Engineer: Which surface of the target does this binder cover?

Analyst: It lies across several strands and neighbouring loops of a cupin domain-containing protein from a Chloroflexota bacterium, where aromatic and charged side chains sit close together. Nothing here is measured in a lab: the structures and the effect of each edit are computed predictions.

Engineer: The target sequence is: MDVANRTTVGPLDLSKKNAEERKNGTFPAGDRKLWLLASGQRVQMVELQLQKGFFRPTHSHPEHESIGYVVSGRLQMMIDGKEYTLGPGDAWHHRIGVDHWTRALEDSVAVEIHSPPRPDLLPD

The starting design, a 76-residue minibinder with two helices at the interface, is: GPPPGMTEAEYRAMLRRYLRNNKVALERFKEDLEQLLDLVRSGEGDDDVREDIADAREFIANTEKSIAFFEAELAK

Predicted structure:
Amino acid sequence: MDVANRTTVGPLDLSKKNAEERKNGTFPAGDRKLWLLASGQRVQMVELQLQKGFFRPTHSHPEHESIGYVVSGRLQMMIDGKEYTLGPGDAWHHRIGVDHWTRALEDSVAVEIHSPPRPDLLPD
Amino acid sequence: GPPPGMTEAEYRAMLRRYLRNNKVALERFKEDLEQLLDLVRSGEGDDDVREDIADAREFIANTEKSIAFFEAELAK
Repeated sequence: MDVANRTTVGPLDLSKKNAEERKNGTFPAGDRKLWLLASGQRVQMVELQLQKGFFRPTHSHPEHESIGYVVSGRLQMMIDGKEYTLGPGDAWHHRIGVDHWTRALEDSVAVEIHSPPRPDLLPD
Repeated sequence: GPPPGMTEAEYRAMLRRYLRNNKVALERFKEDLEQLLDLVRSGEGDDDVREDIADAREFIANTEKSIAFFEAELAK
């Protein structure tokens, strides 16, 4: 399918992923929803909706990098030891393996692209 | 223990980075909380401020859990 709409693509079930994070010492707070909008051979796009109060503590991804773009709301991120506050129109880059954390200061919507695609977000 | 493909030395280095970053984040969240509590003490605490207090307390608690986890792993 070459085009997608969030309303016809249901949100991913993140329950197994959330449990694995806690097992590895990451204790997220708050709610998030994630839609897999596209997944190609080299790139993958998701939409993130983060409830105010969402927090994902420091972690890293040695298998991919990502870039993101804030559609609405307000996020705070630590990336490689530096803190940033991002609003609509701001973008971020998480290099491969970089330590980062994220919290939502407001209900927020963002788009994130992963390269290469994350296999853990693909349907079984 | 270290995930497959990671040496013990690499794993411990990762844990020390995570621990350092979480301790910095913890201090930031504690500073946020103190600023919010000062607003309440000065009579400027509305419902939004009280909601932000609850969020900061949860951020602190979850960060403390991560710190305890990483300290326990490093002690092994």

Each variant is compared with the parent sequence, meaning the best design so far. I'm worried A25M might wreck binding. Should I be?

Analyst: Yes, binding is predicted to worsen sharply. The binder's Ala25, on helix 1, only grazes the target's Trp101. With methionine, no reliable bound arrangement emerges, so its contacts are unknown. The likely problem is too little room for a long side chain.

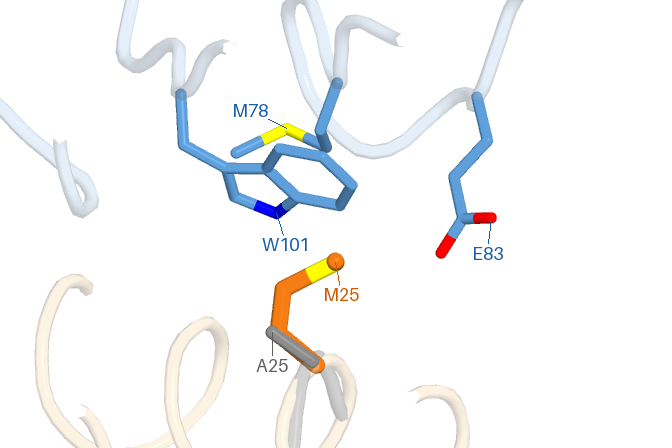
A25M laid onto the parent's pose near the target's Met78, Glu83 and Trp101, with the old side chain gray, the new one orange and target residues blue. These views use one predicted model apiece and draw its polar contacts as dashes; only those that persist from model to model count as bonds in the text.

Engineer: Describe the change in predicted affinity resulting from F59D.

Analyst: Predicted affinity falls steeply. From helix 2, the binder's Phe59 rests against the target's Gly53, Phe55 and Arg103, whereas the aspartate variant has no convincing placement. An acid might seem a good partner for arginine, but this spot probably needs a broad nonpolar face.

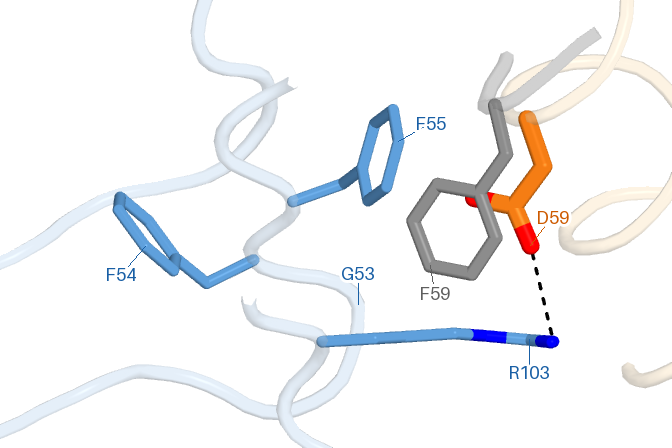
F59D with the target's Gly53, Phe54, Phe55 and Arg103.

Engineer: Is the F29N variant predicted to be the better binder here?

Analyst: No, predicted much worse. The binder's Phe29, on helix 1, nestles against the target's Phe55, Trp101 and Arg103. With asparagine, the complex becomes uncertain. A small polar amide presumably cannot replace a ring that covers aromatic neighbours and shields them from water.

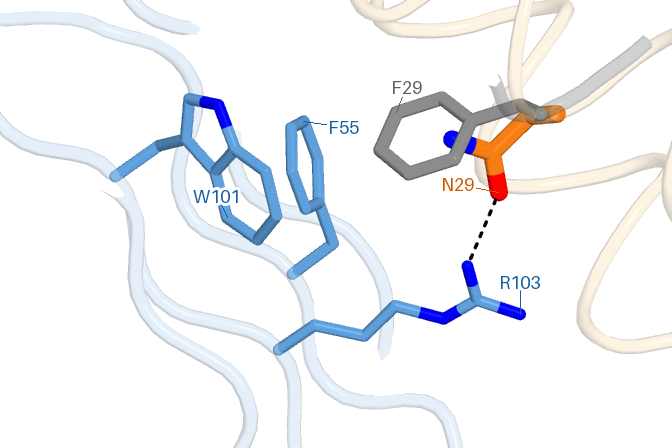
F29N with the target's Phe55, Trp101 and Arg103.

Engineer: What does R17E do to the strength of the complex?

Analyst: It weakens the modelled complex greatly. The binder's Arg17, on helix 1, forms a salt bridge with Asp99 in a target loop. The glutamate variant yields no dependable pose, plausibly because reversing the charge turns that attraction into repulsion.

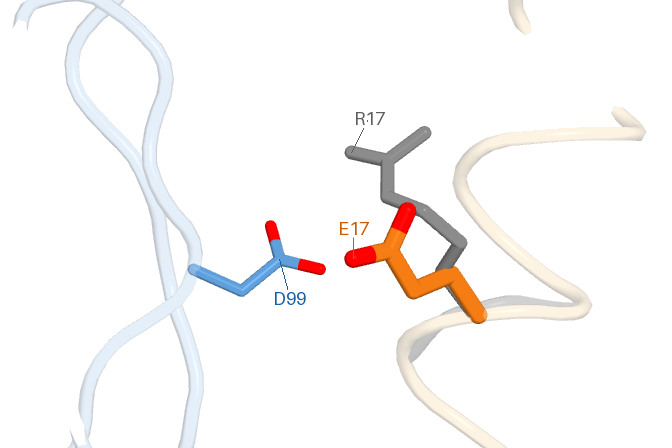
R17E laid onto the parent's pose beside the target's Asp99.

Engineer: Any binding penalty from N22L?

Analyst: Yes, a heavy predicted penalty. The binder's Asn22, on helix 1, just brushes the target's Pro57 and Thr58, and with leucine the binder cannot be placed reliably. Such light contact explains little, though a branched, greasy side chain may fit poorly against the polar backbone of that loop.

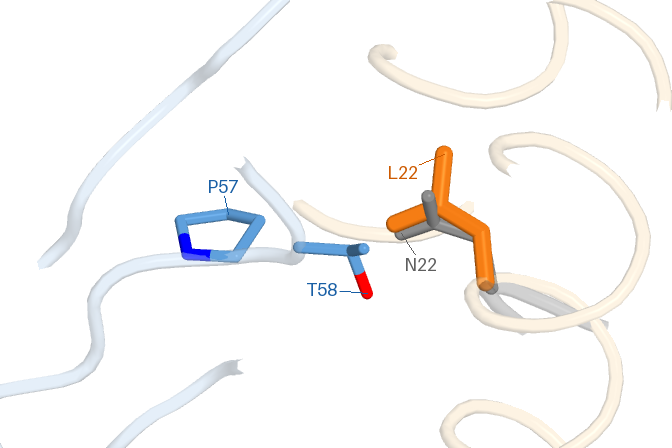
N22L laid onto the parent's pose near the target's Pro57 and Thr58.

Engineer: I'm worried N21Y might wreck binding. Should I be?

Analyst: No, it is predicted to enhance binding greatly. The binder's Asn21, on helix 1, touches the target's Thr58 and Met78 and hydrogen-bonds to Asp99. Tyrosine gives up that bond but lies against all of these and reaches Gly81 too. Next door, the binder's Asn22 gains hydrogen bonds to Thr58, including its backbone. The ring probably fills space that asparagine leaves open. This variant becomes the parent sequence.

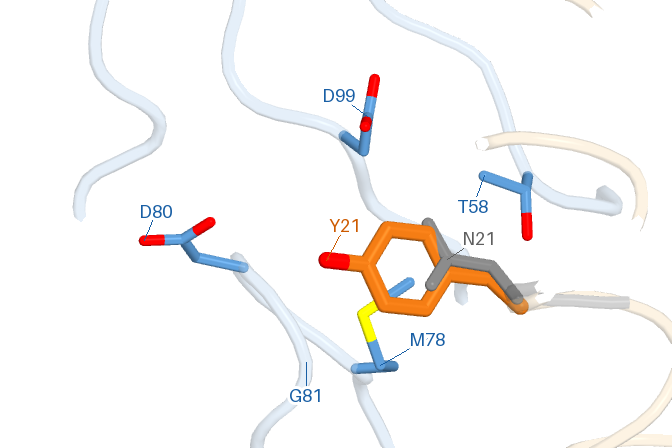
N21Y with the target's Thr58, Met78, Asp80, Gly81 and Asp99.

Engineer: Describe the change in predicted affinity resulting from N62A.

Analyst: Predicted affinity rises. In the parent sequence, Asn62 on helix 2 leans on the target's Phe27. Alanine meets the target's Phe55 instead, while the binder's Glu58 eases away from the target's Ala29. A methyl group may suit these aromatic surroundings better than an amide, and alanine also favors helices. The edit is carried forward alongside N21Y.

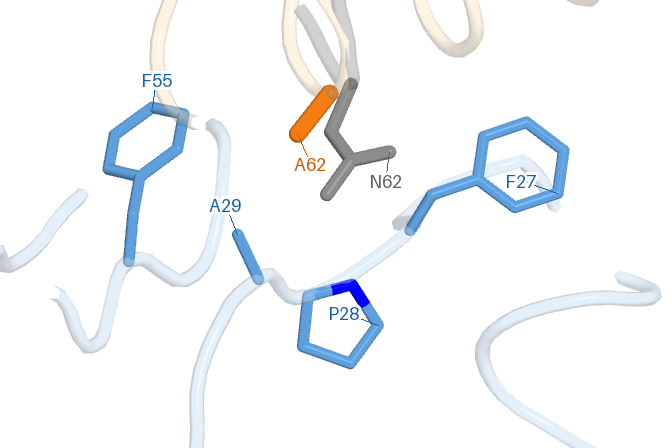
N62A with the target's Phe27, Pro28, Ala29 and Phe55.

Engineer: Is the F59M variant predicted to be the better binder here?

Analyst: No, predicted worse. Methionine keeps the phenylalanine's contacts with the target's Phe55 and Arg103 but misses Gly53, and the binder's Ala62 loses touch with Phe55. The setback is milder than with aspartate, suggesting that nonpolar character does part of the job and the flat ring adds a better fit.

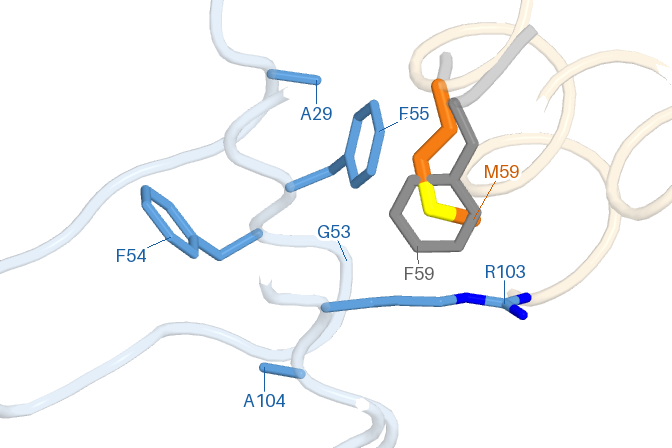
F59M with the target's Ala29, Gly53, Phe54, Phe55, Arg103 and Ala104.

Engineer: What does D32E do to the strength of the complex?

Analyst: Nothing notable in the prediction. At position 32 of the binder's helix 1, either acid forms a salt bridge with the target's Arg103, so the extra length seems tolerated. The binder's Phe69 picks up a contact with the target's Lys23, without evident benefit. The parent sequence keeps aspartate.

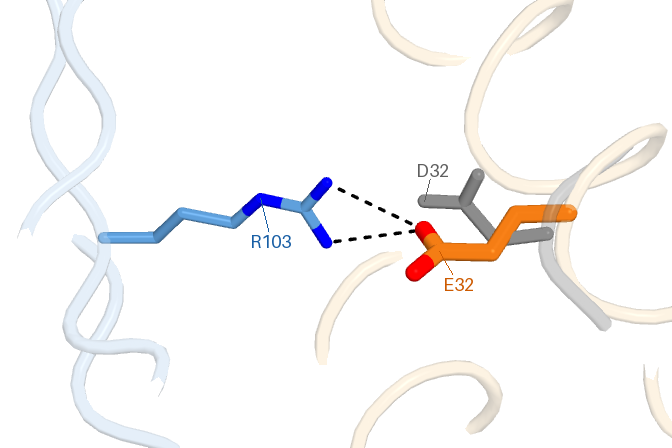
D32E with the target's Arg103.

Engineer: Any binding penalty from R28F?

Analyst: Yes, a large one is predicted. The binder's Arg28, on helix 1, makes a salt bridge with the target's Glu83. Phenylalanine sits against Gln76, Glu83 and Trp101 but cannot pair with the charge. Farther along the helix, the binder's Tyr18 loses its packing against the target's Thr58, and Asn22 loses its hydrogen bonds there. The new contacts apparently cannot repay those losses.

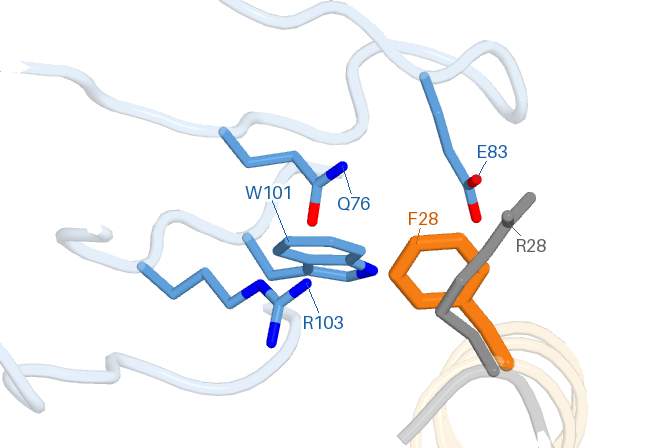
R28F with the target's Gln76, Glu83, Trp101 and Arg103.

Engineer: I'm worried Y21F might wreck binding. Should I be?

Analyst: No, predicted binding seems unaffected. Phenylalanine covers the same target residues as tyrosine: Thr58, Met78, Gly81 and Asp99. The binder's Arg17 also settles against Asp99. Since the hydroxyl appears dispensable, the earlier gain probably comes from the ring. Tyrosine stays in the parent sequence.

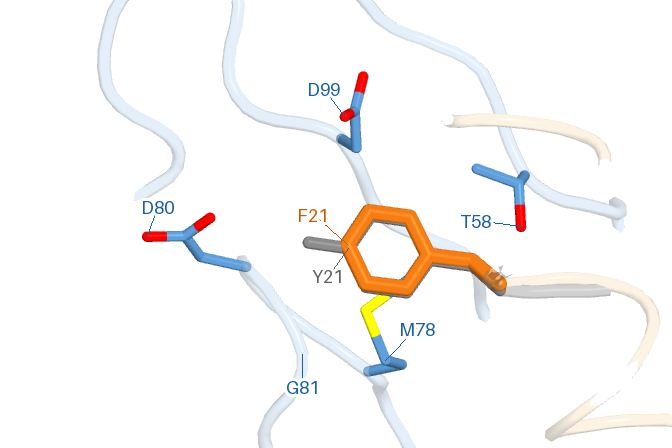
Y21F with the target's Thr58, Met78, Asp80, Gly81 and Asp99.

Engineer: Describe the change in predicted affinity resulting from E58G.

Analyst: Predicted affinity goes up. Position 58 on the binder's helix 2 only skims the target's Ala29, whether it holds glutamate or glycine, so the contacts don't explain the gain. Glycine usually destabilizes helices, which makes this a poor basis for a general rule. The edit joins N21Y and N62A in the parent sequence.

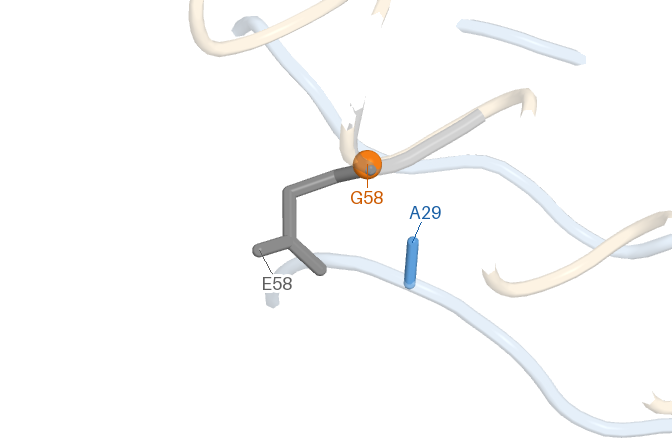
E58G with the target's Ala29.

Engineer: With Gly58 now beside it, is the F59M variant predicted to be the better binder?

Analyst: No, predicted worse again. Methionine still reaches the target's Phe55 and Arg103 and still misses Gly53. The binder's Ala62 comes off the target's Phe55, and this time its Phe29 also comes off Trp101, though its Phe69 gains contact with Lys23. The ring at 59 seems to help seat its neighbours in both backgrounds.

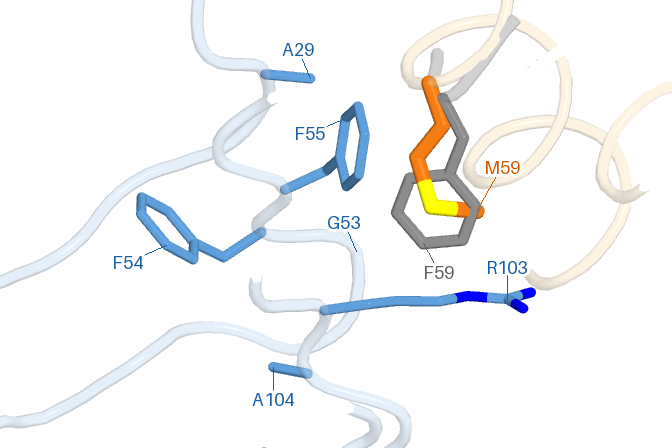
F59M in the Gly58 background, with the target's Ala29, Gly53, Phe54, Phe55, Arg103 and Ala104.

Engineer: What does R28W do to the strength of the complex?

Analyst: It is predicted to weaken it severely. Tryptophan presses against the target's Glu83 and Trp101 and removes the binder's positive charge near the target's Arg103, but it sacrifices the salt bridge to Glu83. Both aromatic replacements lose that bridge and fare badly, so the pairing probably outweighs any nearby repulsion, although ring bulk may also hurt.

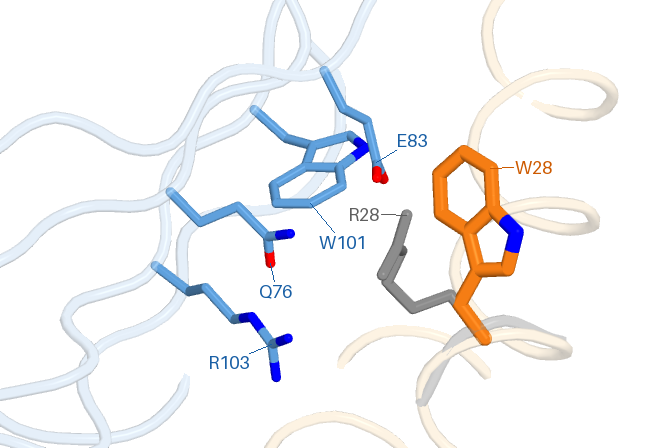
R28W with the target's Gln76, Glu83, Trp101 and Arg103.

Engineer: Any binding penalty from T63E?

Analyst: Yes, a predicted penalty. The binder's Thr63, on helix 2, hardly reaches the target's Phe55, while glutamate lies right against it. That added contact probably comes at a cost, because a carboxylate beside a nonpolar ring gives up water without gaining a charged partner. Threonine stays.

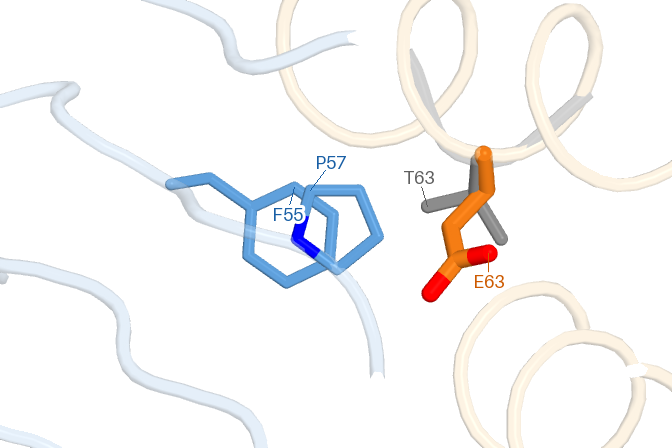
T63E with the target's Phe55 and Pro57.

Engineer: I'm worried N22S might wreck binding. Should I be?

Analyst: No, it seems to leave predicted binding alone. Serine drops the asparagine's hydrogen bonds to the target's Thr58 and only faintly touches it, and the binder's Ser66 loses contact with the target's Pro57. Those bonds therefore look dispensable. Taken with the leucine result, this suggests that being compact and polar matters more here. The parent sequence keeps asparagine.

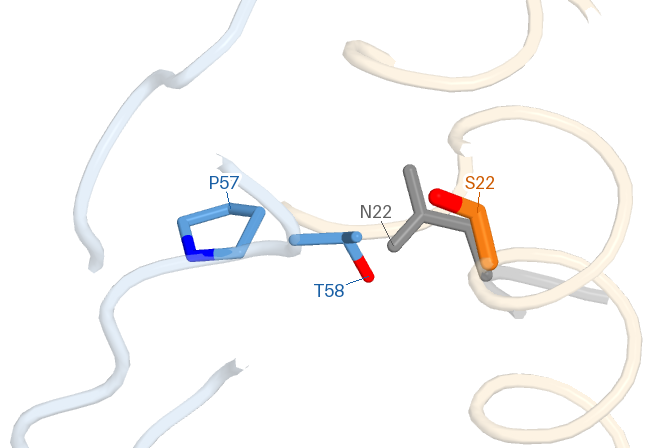
N22S with the target's Pro57 and Thr58.

Engineer: Which design comes out best overall?

Analyst: The one carrying N21Y, E58G and N62A. It is predicted to bind far better than the starting design, and its interface is modelled with confidence. Its sequence is: GPPPGMTEAEYRAMLRRYLRYNKVALERFKEDLEQLLDLVRSGEGDDDVREDIADARGFIAATEKSIAFFEAELAK

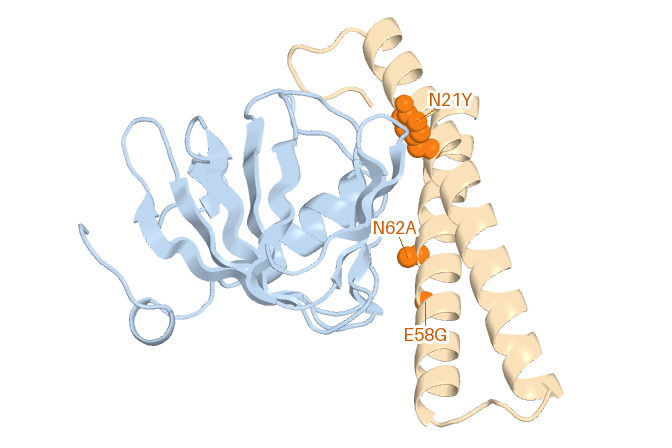
The whole final complex, with the target pale blue, the binder pale orange and the side chains that differ from the start as orange spheres.

Engineer: So what does this target want from a binder?

Analyst: The predictions favor aromatic packing flanked by matched charges. Phenylalanines at binder positions 29 and 59 cover the target's patch around Phe55, Trp101 and Arg103, and either tyrosine or phenylalanine at 21 covers Thr58 and Met78. Arginines at 17 and 28 pair with the target's Asp99 and Glu83, while either acid at 32 pairs with Arg103. Elsewhere, smaller side chains do well: alanine at 25 and 62, asparagine or serine at 22 and, for unclear reasons, glycine at 58.

Other modelled contacts go untested by any edit. The binder's Tyr18 hydrogen-bonds to the target's Ser60, its acids at 51, 52 and 55 gather around Lys52, and its residues 65, 66, 69 and 70 line the stretch from Asn24 to Phe27.

The predictions argue against methionine at 25, leucine at 22, acids at 17, 59 or 63, and giving up the rings at 29 and 59. They also argue against trading the salt bridge at 28 for an aromatic side chain, even one that touches more of the target.